The target was RNA 2',3'-cyclic phosphodiesterase from Burkholderiales, possibly represented here by a single domain.

Target sequence: MPGQAGESLRLFYALWPDDNVRASLMGLQTLLQGRIVPQQNLHITLAFLGQQPAGALPALKDILRRLPKTRLGLTVDRMAYFNGNRIAWAGMHQTPEALFGLQRELARLLKEQGIACDDKGKFKPHVTLARDAAPPPDTFFTPFTWEANRVALVQSLTKAGGPVYTVLAERAIDQDVTVQDAAGAAARES

The starting design was a minibinder of 91 residues: MRRVLSEEEFQRLRQEIARAIREGQAEVRRLAEEGRADEALEVIASLGERLARLAARSPESPSGQLLRPFSGPPFRIYLRGMAEYVRRKAQ

Co-folded model of the target and the binder:
């Protein structure tokens, strides 16, 4: 039998923005002071998994396949602040019930598979825009819609310039089951 | 050789853009709340021109950060948001 499993991976599930949504989120970052989150890292975390053995990846990808079909239209219309963590963030005054439902089902599937995740706090969907930040100023911006159909399994790597996120797999949840491995996408990075 | 602003100069330009937006928003709010909608719309137009000029000064920092988000759709969400505020206050 193999002795030690492969390396441990720091993982999370997230809603991943398209380029138009990413550009709008970057526009919100314009007024912020602090350590600005790089544009390629912008997302909404659905479930934080922490360190997981690489051998868990097949089960984690299967969970993506098993997420229910749903359509999420998010209206991003606020900037706010987590004072304790000094995080400036973007979010919604009205969060669709379907997003809470998606998060609950993801958490249920993780428990069913015996995979630990941090689910002690309330699920507060948000996009972290800046860390070590001052509170965002009061501002006018036109609300924008995020058609949030991309759920990704993401690896976090700590690098000298901050975290680097690599999408390992993703699924379009507004369609029939389709899961794409980011291994093909990783080969295109070079 | 160097072809663009230094990182420090780029960050100062970014801060100038942010200041312009904050100042413009404060003026627009004041005018709209005083019922001076046409003047508020003129401030919005002037701000749009100012932001375009600022964004054109440098497209990229030495570290690879891009000012392009400041010269395109991201500015539009602020300018449009101000115009929507003015319209709501005028009703």

The site on the target comprised a helical stretch from D19 to L31, nearby residues including Q39 and Q40, a loop from P137 to T142, and the strand residue F144. Nothing was measured in the laboratory, and all structures and outcomes were computed.

## Variant 1: A18G and I77F

In the starting binder, A18 in helix 1 lay against target L31. I77 in helix 3 contacted target G27, L28, F141 and T142 and formed a backbone hydrogen bond with T142. Computed binding went up, and both changes were kept.

G18 only grazed target T30 and L31, whereas F77 retained the isoleucine's contacts and also reached target S24 and F144. The larger ring probably filled the space between the target's helix and loop more completely, although neither change was tested alone.

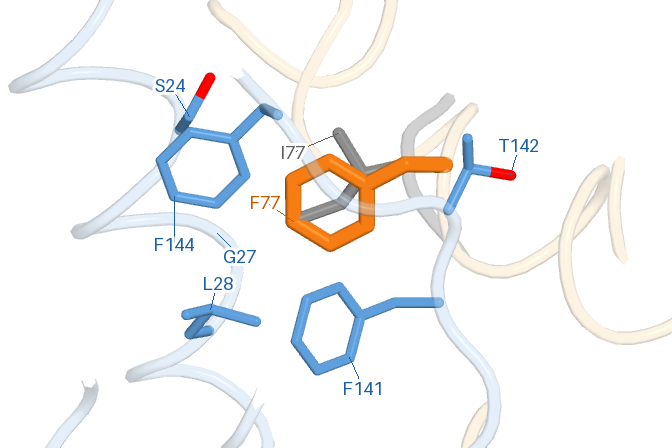
I77F beside target S24, G27, L28, F141, T142 and F144, with the old side chain gray, the new one orange and target residues blue. These views use one predicted model apiece and draw its polar contacts as dashes; the text counts only contacts that most of the models share.

## Variant 2: R29L and L67F

Binder R29, in helix 1, had formed a salt bridge with target D138 and rested on F140 in the starting complex. The loop residue L67 lightly brushed target M26. This variant was expected to be a much weaker binder than the best design so far and was dropped.

No reliable complex was predicted. Leucine cannot pair with an aspartate's charge, but the bulkier loop residue could equally have been responsible.

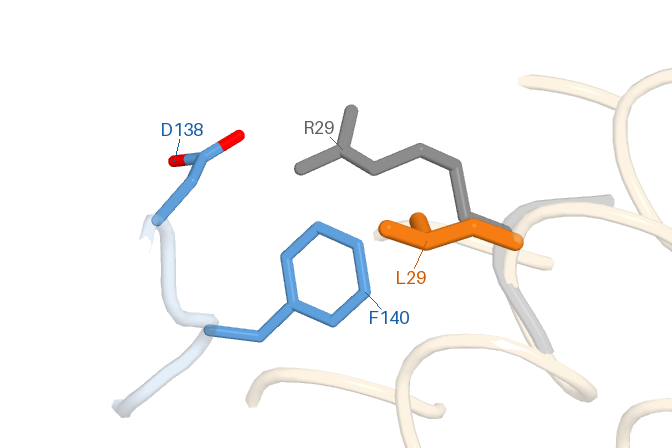
R29L overlaid on the earlier design's pose, near target D138 and F140.

## Variant 3: Q25L

Q25, in binder helix 1, lay against target T139 and F140, hydrogen bonding to T139 and the F140 backbone. The change was computed to be strongly unfavorable and was not kept.

The model could not place this binder with confidence. Loss of the amide's hydrogen bonds may have contributed, as may a poor fit of leucine's forked end against the target loop.

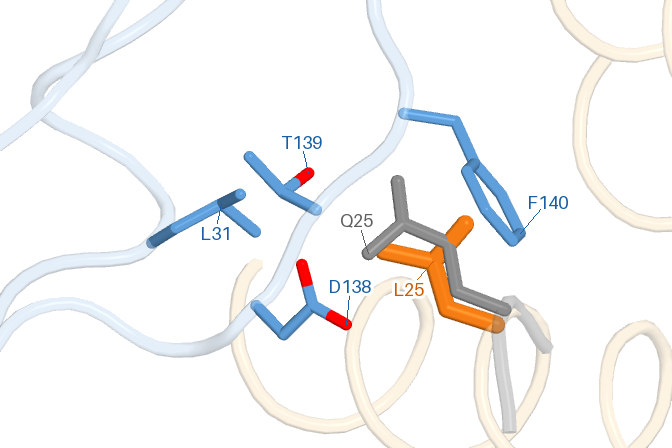
Q25L overlaid on the earlier design's pose, with target L31, D138, T139 and F140.

## Variant 4: I21V

Binder I21, also in helix 1, sat against target L31. Computed binding went down sharply, so isoleucine stayed.

The variant had no dependable pose. Valine is only one carbon smaller, suggesting that this hydrophobic contact, or the binder's own packing around it, needed the longer side chain.

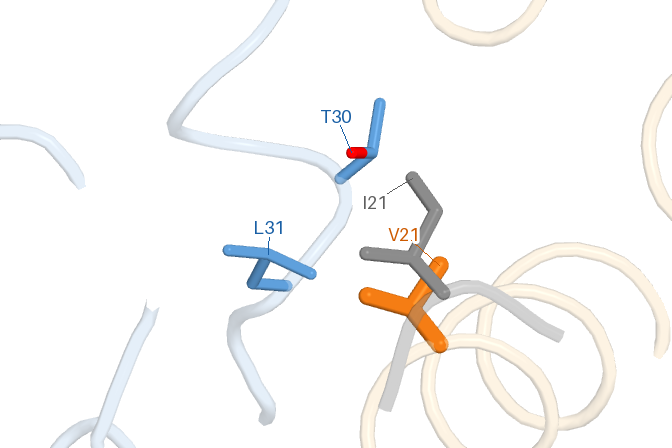
I21V near target T30 and L31.

## Variant 5: R80D

R80 in binder helix 3 made only marginal contact with target T142. Its replacement was computed to be favorable and was carried forward.

D80 settled against T142. A short side chain may have suited this position better than a long, flexible one, but the contacts did not explain any benefit from reversing the charge.

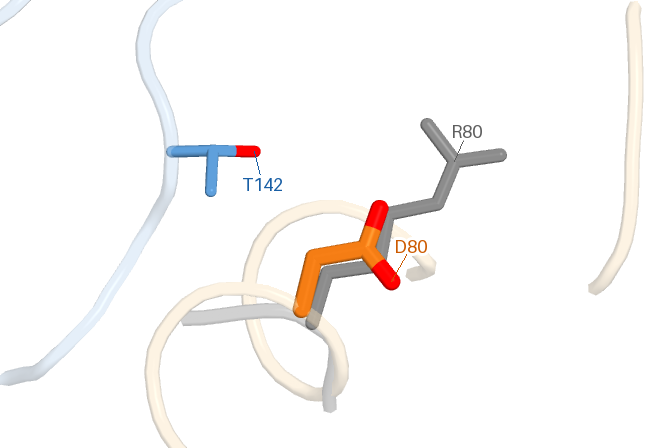
R80D next to target T142.

## Variant 6: R22A, L67E and F75T

On the binder, R22 in helix 1 touched target P137, L67 in the loop grazed M26, and F75 in helix 3 covered G27 and T30. The resulting design was expected to be a stronger binder and became the best so far.

A22 just reached target L31, and neither E67 nor T75 held a steady target contact. Elsewhere, binder F10 met target M26, Q25 gained a hydrogen bond to the D138 backbone, and S61 gained one to Q39. Removing bulk may have let the binder seat differently, though no single change could be credited.

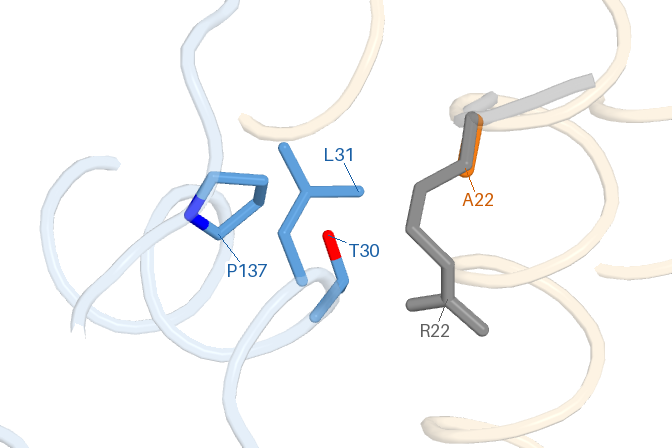
R22A with target T30, L31 and P137.

## Variant 7: P74V and M82K

Both changes fell in binder helix 3, where P74 rested on target A23 and M82 on target F140. Together they were computed to be highly unfavorable, and neither was retained.

The binder's placement became uncertain. Valine lacks proline's backbone constraint, and lysine brings a charge to a formerly nonpolar contact; either could have unsettled the helix.

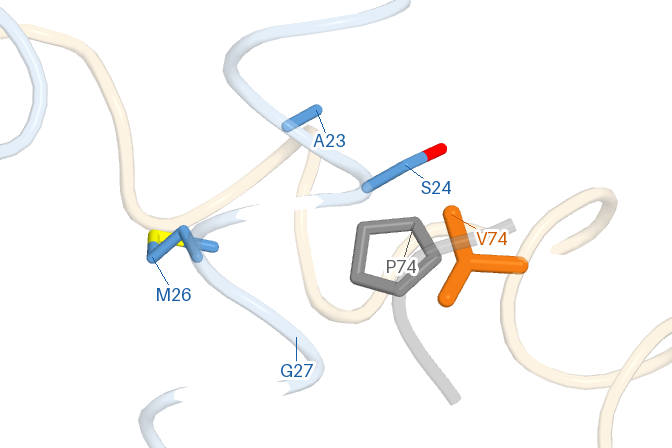
P74V overlaid on the earlier design's pose, beside target A23, S24, M26 and G27.

## Variant 8: F10R, Q65P and Y78Q

Binder F10 in helix 1 contacted target M26, and the loop residue Q65 contacted target R22. Y78 in helix 3 lay against target G27, L28, L31 and F141 and hydrogen bonded to the G27 backbone. Computed binding went down steeply, and the variant was discarded.

No credible pose emerged. Losing the tyrosine ring from a hydrophobic patch was a plausible cause, but could not be separated from losing the F10 ring or stiffening the loop with proline.

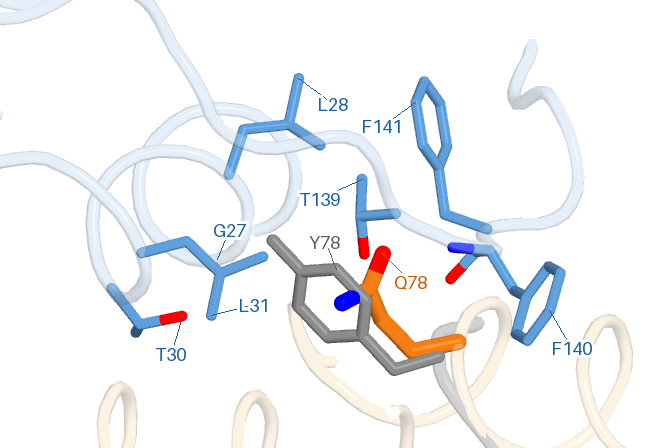
Y78Q overlaid on the earlier design's pose, among target G27, L28, T30, L31, T139, F140 and F141.

## Variant 9: A22R and Q65M

Arginine returned to binder position 22, where alanine had grazed target L31, and methionine replaced Q65, which lay against target R22. The pair was computed to be favorable, making this the best design so far.

Binder R22 only skimmed target T30, L31, Q33 and P137. M65 kept the contact with target R22 and extended to Q39 and Q40, while binder P69 left target M26. Methionine's flexible chain may have fitted well along the carbon portions of these polar side chains, though its contribution was not isolated.

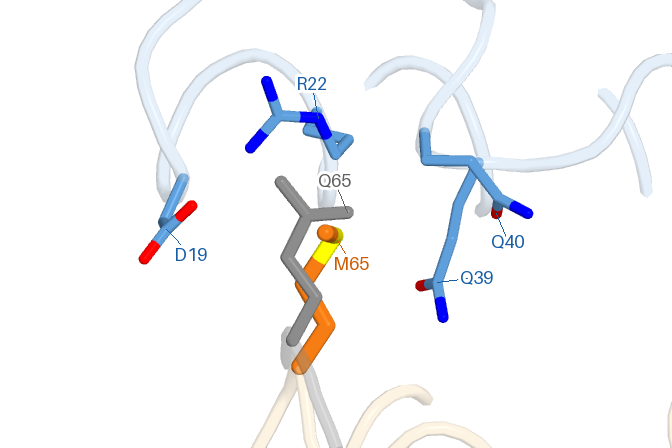
Q65M with target D19, R22, Q39 and Q40.

## Variant 10: Q25I and S61T

Binder Q25 hydrogen bonded to target T139 and the backbones of D138 and F140, and the loop residue S61 hydrogen bonded to target Q39. Computed binding was essentially unchanged, and the changes were not adopted.

Those hydrogen bonds disappeared, but I25 still lay against target T139 and F140, and T61 took over from binder L66 in contacting target M26. The Q25 bonds were thus apparently dispensable in this setting. The earlier result with leucine may have reflected its shape or the different surrounding design.

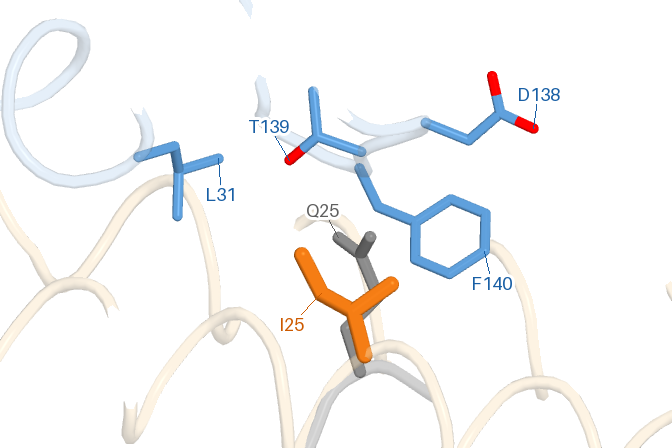
Q25I beside target L31, D138, T139 and F140.

## Variant 11: S61L

Here binder S61, the hydrogen bond partner of target Q39, was changed alone. The variant was expected to be a weaker binder and was set aside.

L61 found no steady target contact. Binder S63 also lost its hydrogen bond to Q39, and M65 lost contact with target R22 and Q40. Since threonine had been tolerated alongside Q25I, the larger, nonpolar leucine probably disturbed the surrounding loop.

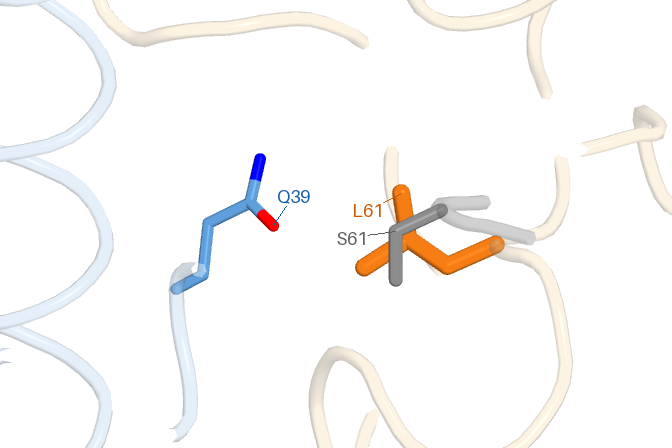
S61L near target Q39.

## Variant 12: P73V and P74I

Of these adjacent prolines in binder helix 3, P73 had no lasting target contact and P74 sat on target A23. Replacing both was computed to be very unfavorable, so they remained.

V73 stayed clear of the target, and I74 only brushed A23 and G27. Binder P69 regained target M26, but Q25 lost its bond to the D138 backbone and D80 left T142. The prolines may have set the geometry at the start of the helix.

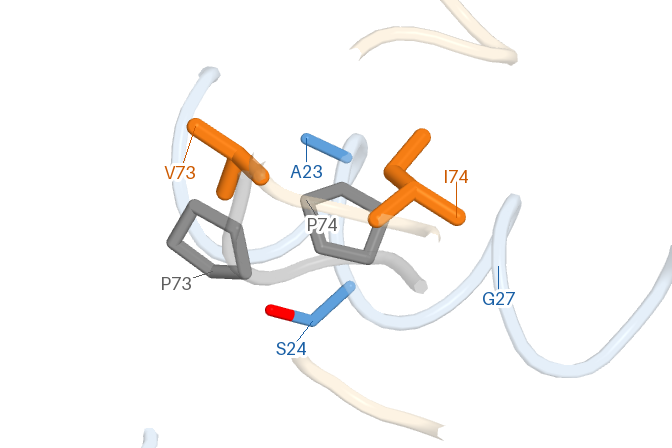
P74I and P73V with target A23, S24 and G27.

## Variant 13: S6T, P74I and G81A

The binder's loop residue S6 made no steady target contact. In helix 3, P74 touched target A23, and G81 grazed F140, F141 and T142. Computed binding went down markedly, and none of the changes was kept.

T6 remained off the interface, A81 pressed against target F140 and F141, and I74 contacted G27 and T30 instead of A23. Binder F77 gained a backbone hydrogen bond to target T142, while D80 lost that residue. The recurring loss of P74 was the likeliest cause.

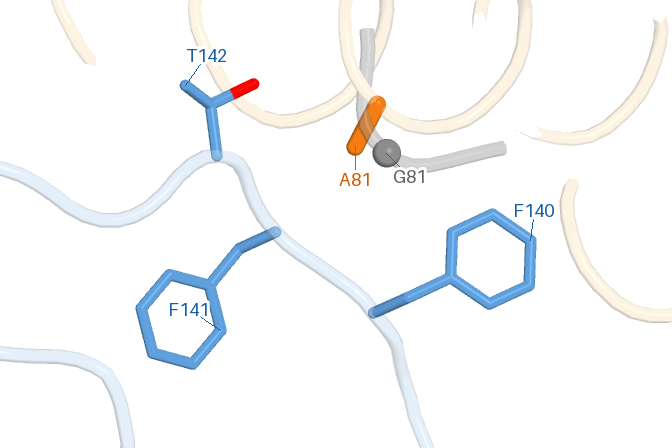
G81A beside target F140, F141 and T142.

## Variant 14: F10Y, P74I and F77L

Binder F10 contacted target M26, P74 contacted A23, and F77 spanned S24, G27, L28, F141, T142 and F144. This combination was expected to be a far weaker binder and was rejected.

Y10 barely reached target M26, I74 moved to G27, and L77 lost G27. Binder Y78 and D80 also lost target L28 and T142, respectively. Helix 3 had probably shifted, again implicating P74, although that position was never changed alone.

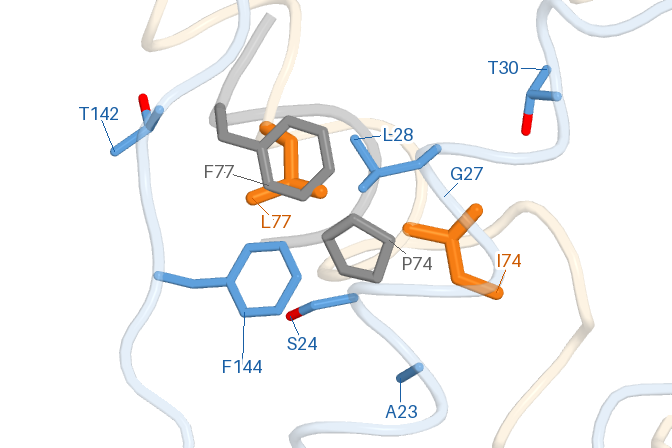
F77L and P74I with target A23, S24, G27, L28, T30, T142 and F144.

## Variant 15: S71I and F77L

Binder S71 lay in a loop without a steady target partner, while F77 bridged the target's helix and loop. Computed binding went down, and the best design so far was retained.

I71 gained no contact. L77 kept target S24, F144 and the T142 backbone bond but lost G27, L28 and F141. Binder F10, I17 and S61 also lost target M26, T30 and Q39, respectively. Leucine may have underfilled the space, though S71I could also have altered the loop.

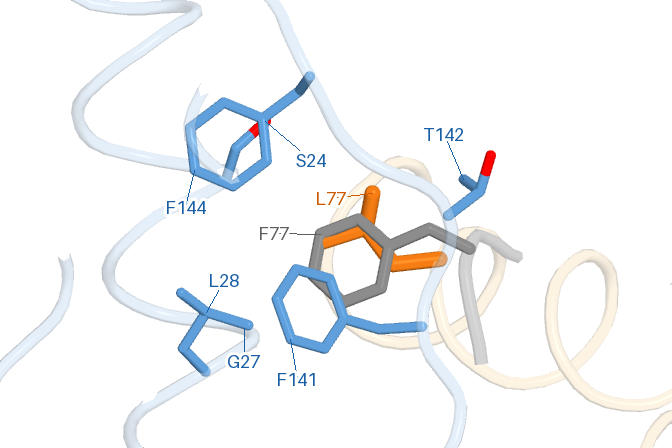
F77L among target S24, G27, L28, F141, T142 and F144.

## Variant 16: F77L and G81A

The broadly contacting binder F77 was changed together with G81, which skimmed target F140, F141 and T142 one helical turn away. The pair was computed to be roughly neutral and was not adopted.

L77 lay against only target S24 and F141, but A81 contacted F140 and F141, and both residues made backbone hydrogen bonds to T142. Binder Q25 and L66 lost some contacts. Alanine may have compensated for the missing ring.

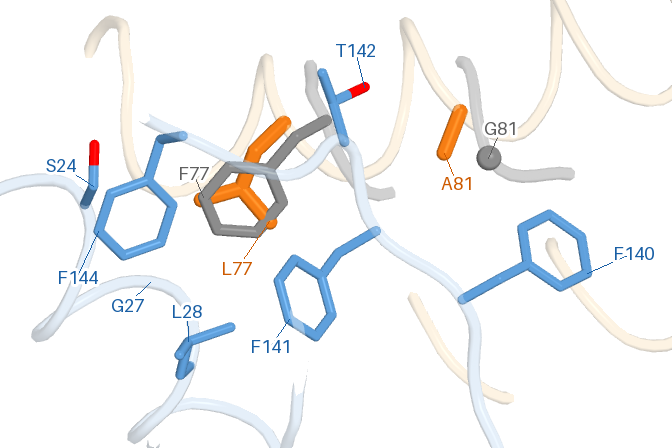
F77L and G81A with target S24, G27, L28, F140, F141, T142 and F144.

## The final design

Variant 9 was the best overall. It differed from the start by A18G, Q65M, L67E, F75T, I77F and R80D, had a confidently predicted interface, and was expected to be a much stronger binder.

Final sequence: MRRVLSEEEFQRLRQEIGRAIREGQAEVRRLAEEGRADEALEVIASLGERLARLAARSPESPSGMLERPFSGPPTRFYLDGMAEYVRRKAQ

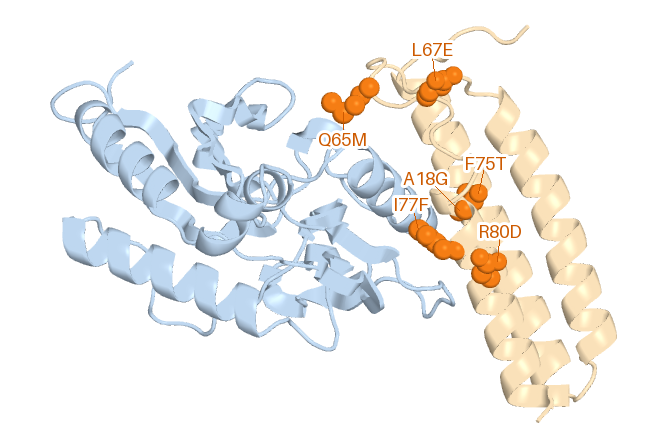
The final complex, with the target pale blue, the binder pale orange and side chains that differ from the start as orange spheres.

The predictions favored a hydrophobic core on binder helix 3: phenylalanine at 77 between the target's helix and loop, with its backbone bonded to target T142, tyrosine at 78 against target G27, L28, L31 and F141, and M82 and Y85 on target F140. Proline was favored at binder position 74 and aspartate over arginine at 80.

In binder helix 1, the predictions favored isoleucine at 21 against target L31 and glutamine at 25 along the target loop, where isoleucine was tolerated alongside S61T. The binder loop was best served by a small polar residue at 61 and, less certainly, methionine at 65, both near target Q39.

The changes to avoid, on these predictions, were valine at binder position 21 and leucine at 25 or 61. Valine or isoleucine at 74, and leucine at 77 without alanine at 81, were also disfavored, although they were tested only in combinations.